A nanobody against a Listeria helix-turn-helix protein

The starting design is a nanobody that meets its target, a helix-turn-helix domain-containing protein from Listeria, mainly through CDR3, with CDR1 alongside. All structures and binding effects described here come from computation, and none has been measured in the laboratory.

Target sequence: MPKGEYEENFKKSLVTLYMQGVNVRYICKKYGVLRRELDQWIKQYAGEKLESTELNYILQLRELKKQKASLEKEINLLDEAIRLLQNS

Starting nanobody: QVQLVESGGGLVQAGGSLTLSCVASGRTSIISAMGWFRQAPGKEREFVAAINLSDGSTNYADSVKGRFTISRDDAKNTVYLQMNSLKPEETAVYYCAAQIVLTRTFSEDDFAYWGQGTQVTVSS

Here is the predicted structure of the unmutated complex.
């Protein structure tokens, strides 16, 4: 994906959270988006509320990818430590 | 919109027990987990316990394992925290919180909805 751009379904999911009463400060902090960006998307997608199951799918998939990336970093650190011990 | 309302707080003697309740109302179908945080005076809010509403699995802070039990009543959209063997240092405001997505860790940022809190005071 191009740097600095978000997938359309992600933007719609955050707007859907907003329409369901989730605090804007929470949304911006949790998902790392600017208040100005979210305000733009609220205007852009006001009529495009996602159903609960689709909303959960999009956001849960993003969370799982973050967890996977974090675990891969830990694995790489362990691999490096192992290599250092084996070469001593 | 989701609202969380805690009840059951109060004064209890050290070694005693107390049950907290949290009722969820509104569009609760988007909630994947519910749990409890607490904040003692002058301290940061800390995780206590959570329950996965899909499979019933639970998570506890190390400081409360074996003494606290989180449970649910899906028909009432209610989660309970049974607190046994209470210690004076567990005096705090206890907050109910809810997740939209399940996470591996339980920081404040992982919870989208919050109750107003209920005071628990444990006297020595």
């Amino acid at each position: 994906m191009p740097k600095g751009e978000y997938e359309e379904n992600f933007k719609k999911s955050l707007v859907t959270l907003y329409m369901q009463g989730v605090n804007v400060r929470y949304i911006c902090k949790k998902y790392g988006v600017l208040r100005r960006e979210l305000d733009q998307w609220i205007k852009q997608y006001a009529g495009e509320k996602l159903e609960s199951t689709e909303l959960n799918y999009i956001l849960q998939l993003r969370e799982l990818k973050k967890q996977k990336a974090s675990l891969e970093k830990e694995i790489n650190l362990l691999d490096e430590a192992i290599r250092l011990l084996q070469n001593s | 919109q989701v609202q969380l309302v805690e009840s059951g707080g109060g004064l209890v003697q050290a070694g005693g027990s107390l049950t907290l309740s949290c009722v969820a109302s509104g569009r609760t179908s988007i909630i994947s987990a519910m749990g409890w945080f607490r904040q003692a005076p002058g301290k940061e809010r800390e995780f206590v316990a959570a329950i996965n509403l899909s499979d019933g699995s639970t998570n506890y802070a190390d400081s409360v394992k074996g003494r606290f039990t989180i449970s649910r009543d899906d028909a009432k959209n209610t989660v309970y925290l049974q607190m046994n063997s209470l210690k004076p240092e567990e005096t705090a405001v206890y907050y109910c919180a809810a997740q939209i997505v399940l996470t591996r860790t339980f920081s404040e940022d992982d919870f989208a909805y919050w109750g107003q809190g209920t005071q628990v005071t444990v006297s020595s």

Residues are numbered sequentially along each chain, without an antibody numbering scheme. The binder's CDR3 residues 100 to 104 lie against target L17 and the largely helical stretch from N56 to L71. Further along the loop, D109 and D110 form salt bridges with target K29 and K30, while A112 and Y113 rest on target Y26 and V22. In CDR1, S29 hydrogen-bonds to target S52, I30 leans on target Q20, and R27 sits near the like charge of target K49. The binder's Q1 also makes a backbone hydrogen bond with Q20. Each round applies substitutions to the running best, initially this design.

Round 1. S32Y puts a large aromatic ring on a CDR1 position where serine has no steady contact with the target. Under this variant, interaction is predicted to be disfavoured. The complex has no reliable pose, and with no original contact to lose, the interface does not explain the result.

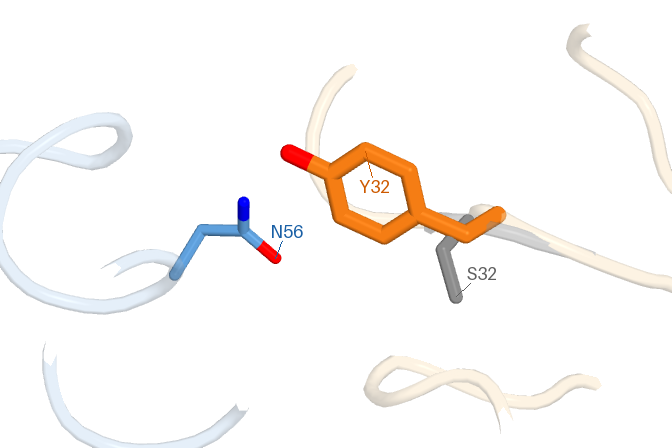
S32Y near target N56, with the old side chain in gray, the new one in orange and target residues in blue. The close-ups each come from a single predicted structure, whose polar contacts are dashed; the description keeps to bonds found in a majority of the models.

Round 2. L102T installs a smaller, polar, β-branched residue where the CDR3 backbone hydrogen-bonds to target Q60. On evaluation, it is predicted to hurt binding. The variant cannot be placed with confidence. Threonine has the same backbone groups as leucine, so any effect on that bond is probably indirect, perhaps through loop shape.

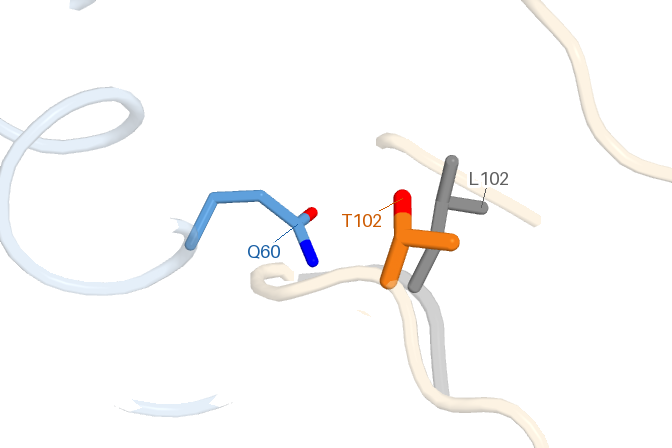
L102T beside target Q60, laid onto the earlier design's pose.

Round 3. L102W/R104S/D109N/Y113P ranges across CDR3. L102 bonds to target Q60, R104 lies against Q67 and L71, D109 pairs with K29, and Y113 covers V22. The combination reduces predicted affinity and leaves the pose uncertain. Shortening the arginine, neutralising the aspartate and removing the tyrosine ring could each cost an interaction, but their effects cannot be separated.

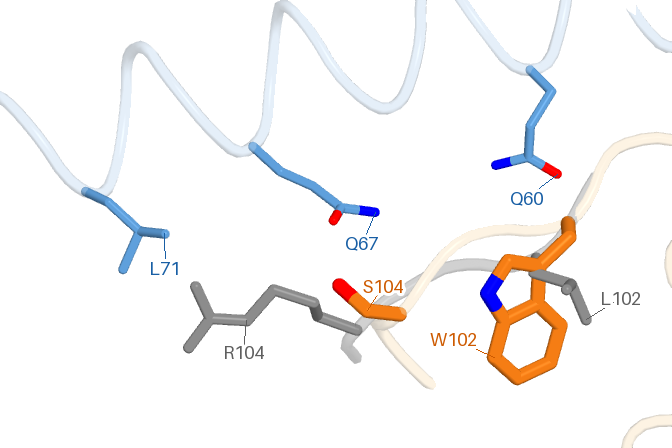
L102W and R104S with target Q60, Q67 and L71, overlaid on the earlier pose.

Round 4. L102H/R104H places histidines at the backbone link to target Q60 and the contact with target Q67 and L71. The computed affinity trails that of the running best. No dependable binding mode emerges. A short, rigid imidazole may be a poor stand-in for arginine's reach, although the change at 102 could equally be responsible.

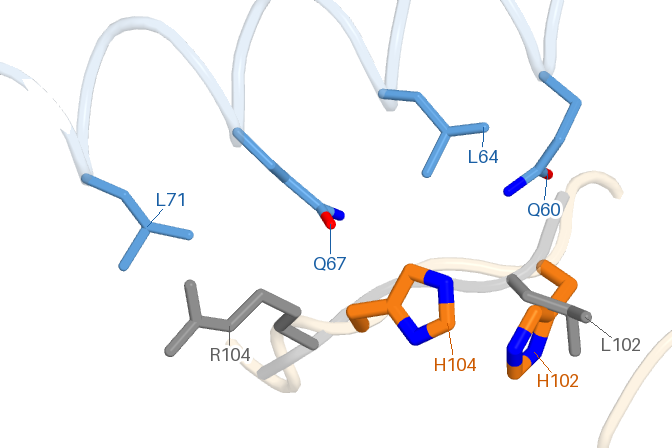
L102H and R104H with target Q60, L64, Q67 and L71.

Round 5. I30V trims one carbon from the CDR1 side chain resting on target Q20. In the computational screen, it is predicted to weaken binding. The pose becomes doubtful even though hydrophobicity and β-branching are preserved, which suggests that isoleucine's exact size and shape matter here.

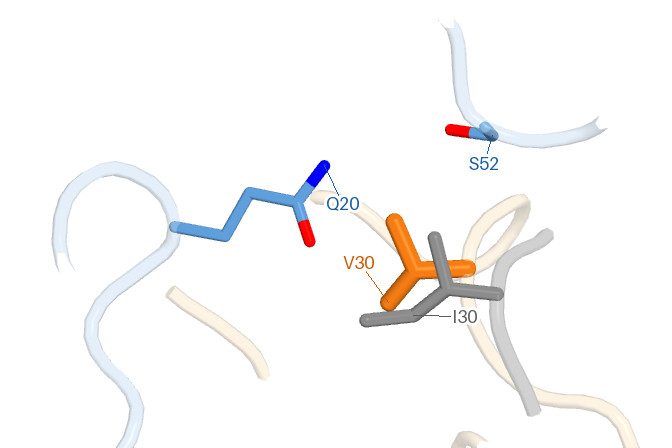
I30V near target Q20 and S52.

Round 6. I100V/L102P/T103S/R104I rewrites the first part of CDR3. I100 touches target L17 and bonds through its backbone to N56, L102 bonds to Q60, T103 meets E63, and R104 meets Q67 and L71. The model estimates diminished binding, with no trustworthy pose. Proline lacks an amide hydrogen and restricts the backbone, making it a plausible but unproven cause. The starting design remains the running best.

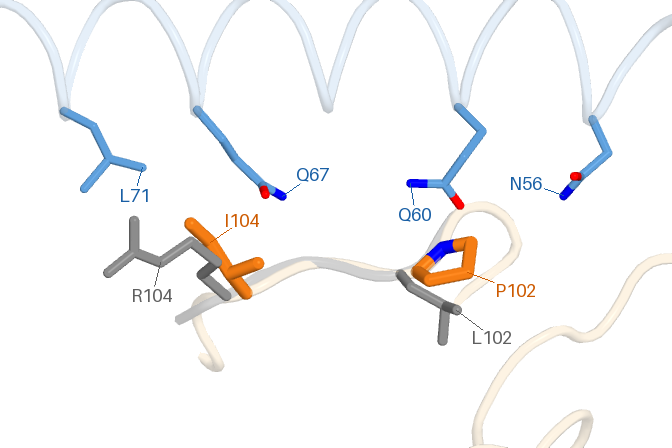
L102P and R104I on the earlier pose, with target N56, Q60, Q67 and L71.

Round 7. S32Y/I100V/D110E/Y113F combines a CDR1 change with three conservative ones in CDR3. S32 has no steady partner, I100 engages target L17 and N56, D110 pairs with K30, and Y113 lies on V22. Interaction is predicted to be favoured, and all four substitutions are carried forward. Y32 just grazes N56, V100 keeps L17 but loses the N56 hydrogen bond, and E110 retains the salt bridge. F113 covers target G21 as well as V22, a nonpolar loop patch that may suit a ring without a hydroxyl. The binder's R27 also shifts away from K49 and onto Q20. No single change can claim the gain, and since S32Y fared poorly alone, its effect may depend on the others.

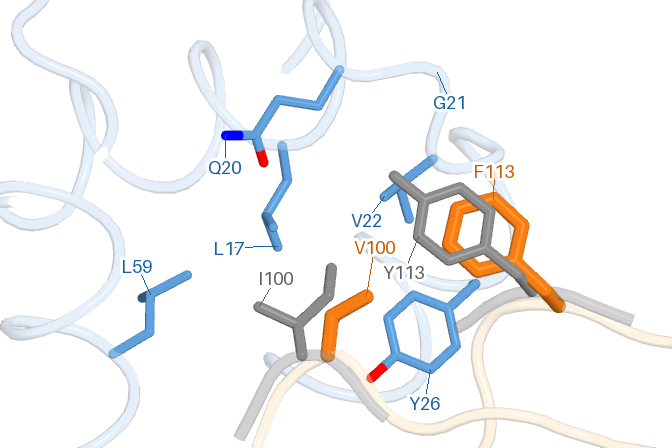
I100V and Y113F among target L17, Q20, G21, V22, Y26 and L59.

Round 8. R27Y/I30E/V101A/E110D changes the CDR1 residues on target Q20, shrinks the valine lying across target L59, Q60 and E63, and restores aspartate opposite K30. The set is predicted to hurt binding badly, and the complex has no well-defined arrangement. Introducing charge at 30 and removing nonpolar surface at 101 are both reasonable suspects.

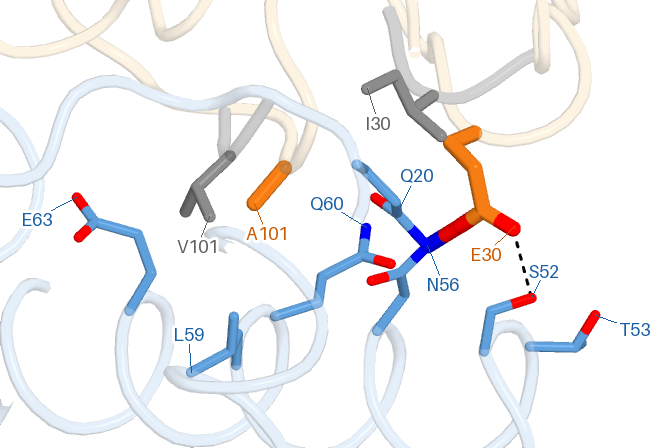
I30E and V101A with target Q20, S52, N56, L59, Q60 and E63.

Round 9. I30S/T103P replaces the isoleucine on target Q20 and the threonine on target E63. The pair sharply reduces predicted affinity. Without a credible pose I can only infer why: serine removes even more of the side chain than valine did at 30, while proline may distort CDR3 where it follows the helix.

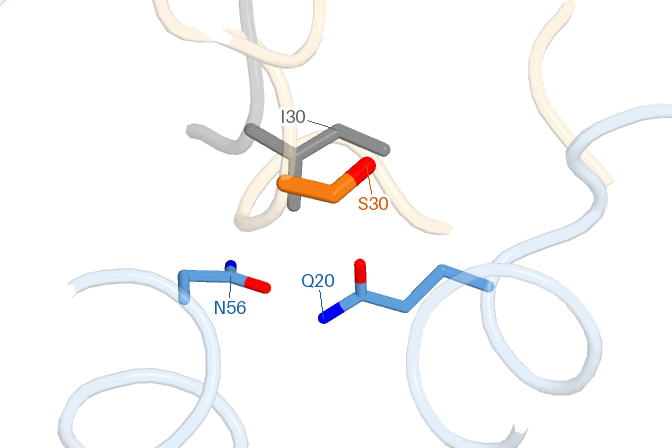
I30S near target Q20 and N56.

Round 10. I30D/A112L puts an acid in place of the isoleucine against target Q20 and enlarges the alanine against target Y26. The modelled affinity falls far behind that of the running best. The docking is unresolved. Aspartate would be costly to shield from water at a packing site, and leucine may fit poorly against Y26.

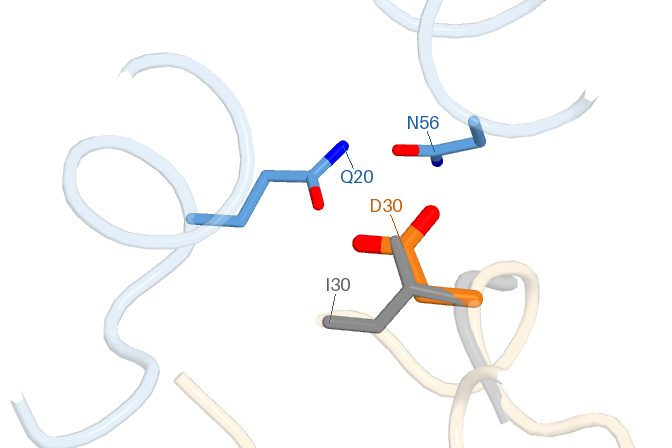
I30D with target Q20 and N56, superimposed on the earlier pose.

Round 11. T103V/R104V places valines where the binder meets target E63, Q67 and L71. The screen predicts much weaker binding and gives no firm placement. Valine preserves threonine's shape but lacks its hydroxyl, and it has neither the length nor the charge of arginine. This fairly polar stretch of the target may prefer polar partners.

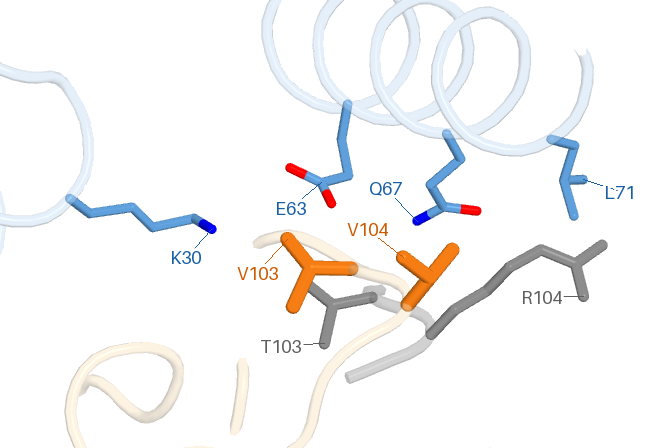
T103V and R104V on the earlier pose, with target K30, E63, Q67 and L71.

Round 12. R27L/L102F/F111L/A112S alters both loops. R27 rests on target Q20, the L102 backbone now bonds to both Q60 and Q67, F111 brushes Y26, and A112 sits against that same ring. The model estimates greatly diminished binding, and the orientation is uncertain. F111 makes so little target contact that it may mainly support CDR3, but the damage cannot be localised.

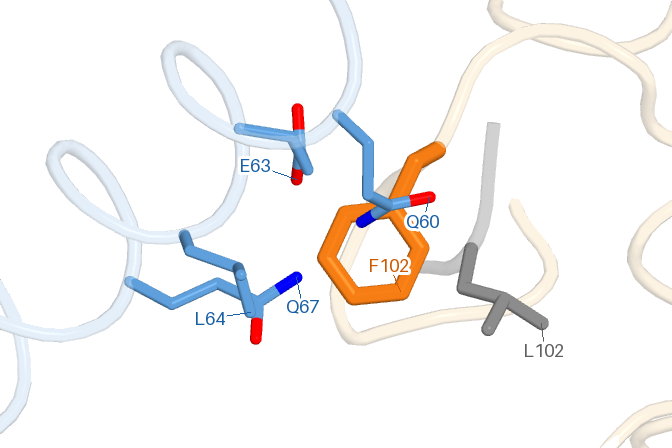
L102F laid onto the earlier pose beside target Q60, E63, L64 and Q67.

Round 13. I30Y/L102N/A112V/F113N changes the residues meeting, respectively, target Q20, Q60 and Q67, Y26, and the G21–V22 loop. Interaction is predicted to be strongly disfavoured. No convincing complex is obtained. Asparagine at 113 gives up the aromatic cover over V22, and tyrosine at 30 may be too bulky, though neither is tested alone.

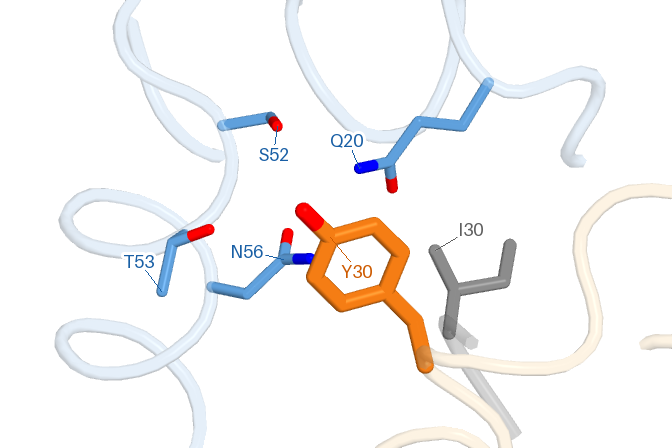
I30Y near target Q20, S52, T53 and N56, shown on the earlier pose.

Round 14. T103Y/A112M enlarges the small side chains against target E63 and Y26. The pair is predicted to hurt binding. Here the new contacts can be read: Y103 lies against target K30 and E63 and hydrogen-bonds to Y31, while M112 reaches V22 as well as Y26. The binder's Y32 settles on S52, and V100 regains the N56 backbone bond. However, V100 leaves L17, V101 leaves Q60, and R27 moves from Q20 back towards K49. The larger residues seem to gain their contacts by displacing the binder from better ones.

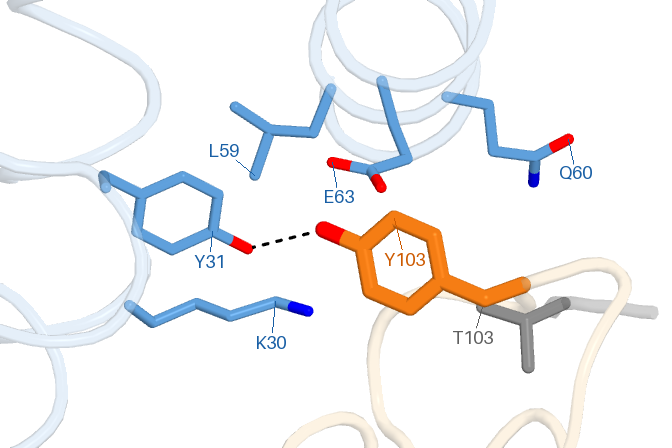
T103Y with target K30, Y31, L59, Q60 and E63, with the old binder laid onto the new pose.

Round 15. R27K/Y32F/V100L/F113Y makes conservative swaps at the contacts with target Q20, N56 (a light touch), L17 and G21–V22. Together they greatly reduce predicted affinity, leaving no pose to rely on. Leucine branches further from the backbone than valine or isoleucine and may fit less well against L17, but it is only one candidate. The round 7 design remains the running best.

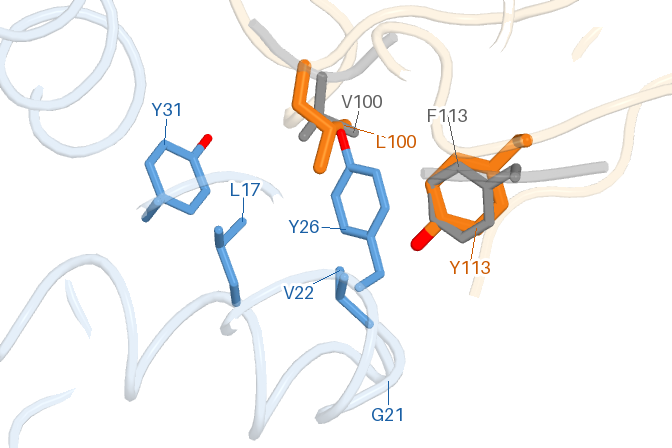
V100L and F113Y among target L17, G21, V22, Y26 and Y31.

Round 16. R27T replaces the long, positive CDR1 side chain on target Q20 with a short, neutral one. The computed affinity exceeds that of the running best, and the substitution is kept. T27 stays against Q20 and adds a hydrogen bond to it. A compact polar residue plausibly suits the glutamine amide, and dropping the charge may also help in the neighbourhood of target K49.

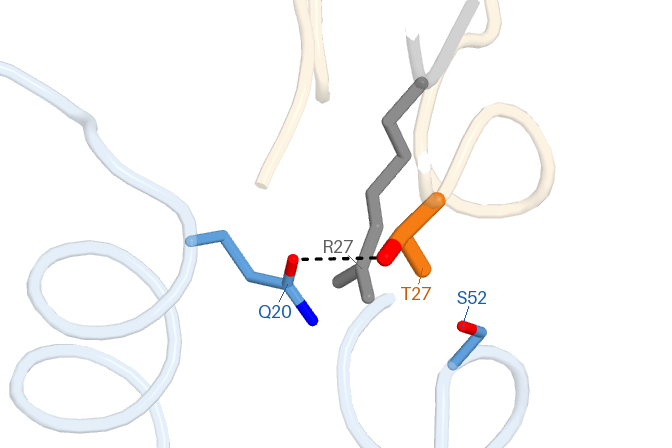
R27T near target Q20 and S52.

Round 17. V100L/L102F enlarges two CDR3 residues. In the running best, V100 touches target L17 and again bonds through its backbone to N56, while L102 bonds to Q60. The screen predicts far weaker binding, with no secure pose. Both substitutions have appeared in other unfavourable sets, consistent with a segment that tolerates little reshaping, but neither has been isolated.

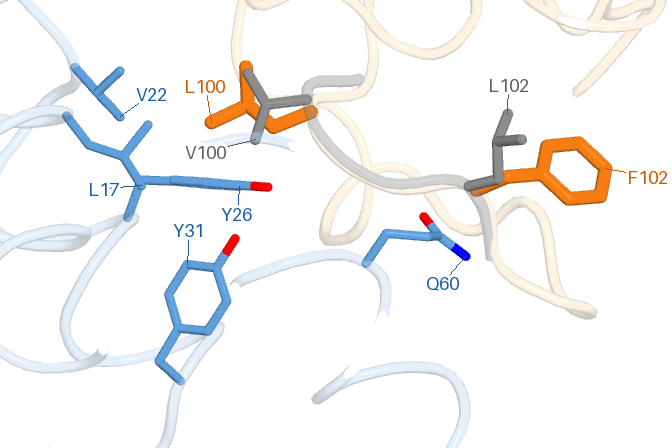
V100L and L102F with target L17, V22, Y26, Y31 and Q60.

Round 18. S29N/A33G changes the CDR1 serine that hydrogen-bonds to target S52 and an alanine with no steady target contact. The model estimates that the pair boosts binding, and both are kept. N29 maintains the S52 bond, and G33 still has no steady partner, so the contacts do not explain the gain. Asparagine may offer better geometry, or glycine may let the loop relax.

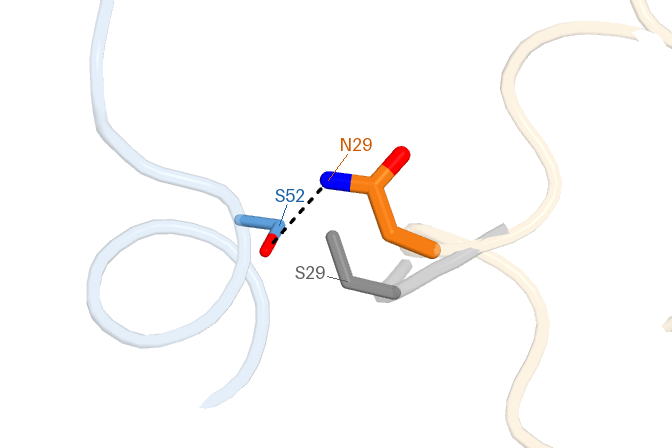
S29N beside target S52.

The best design overall is that of round 18, carrying R27T/S29N/S32Y/A33G/I100V/D110E/Y113F. Its predicted binding is far better than that of the start, although its modelled interface is only moderately certain.

Final nanobody: QVQLVESGGGLVQAGGSLTLSCVASGTTNIIYGMGWFRQAPGKEREFVAAINLSDGSTNYADSVKGRFTISRDDAKNTVYLQMNSLKPEETAVYYCAAQVVLTRTFSEDEFAFWGQGTQVTVSS

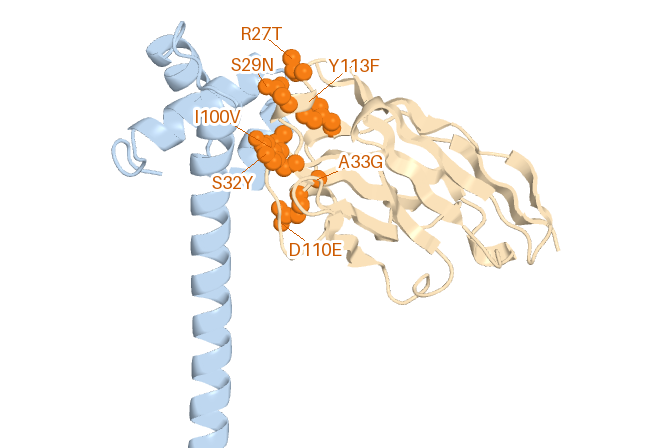
The final complex, with the target in pale blue, the binder in pale orange and side chains that differ from the start as orange spheres.

The predictions favour a binder that keeps its CDR3 closely fitted to the target helices. That means valine at 100 against target L17 and at 101 against L59 and Q60, with backbone hydrogen bonds from 100 to N56 and from L102 to Q60. Polar T103 and the long R104 meet target E63 and Q67. Acidic residues at 109 and 110 face target K29 and K30, though in the final model only E110 forms a salt bridge, and it also lies near the like charge of target E63. A small A112 against target Y26 and an aromatic F113 on V22 complete this side.

In CDR1, the predictions favour isoleucine at 30 against target Q20, a hydrogen-bonding residue at 29 for S52, and, in the company of the other retained changes, tyrosine at 32 against N56. Threonine at 27 is the one gain isolated to a single substitution, although its Q20 contact is not evident in the final model.

The changes to avoid, on these predictions, are above all replacements of I30 or L102, where even single substitutions are unfavourable. Variants with prolines in CDR3, shorter residues at 104, leucine at 100 or added bulk at 103 and 112 also fare poorly, though that evidence comes only from combinations.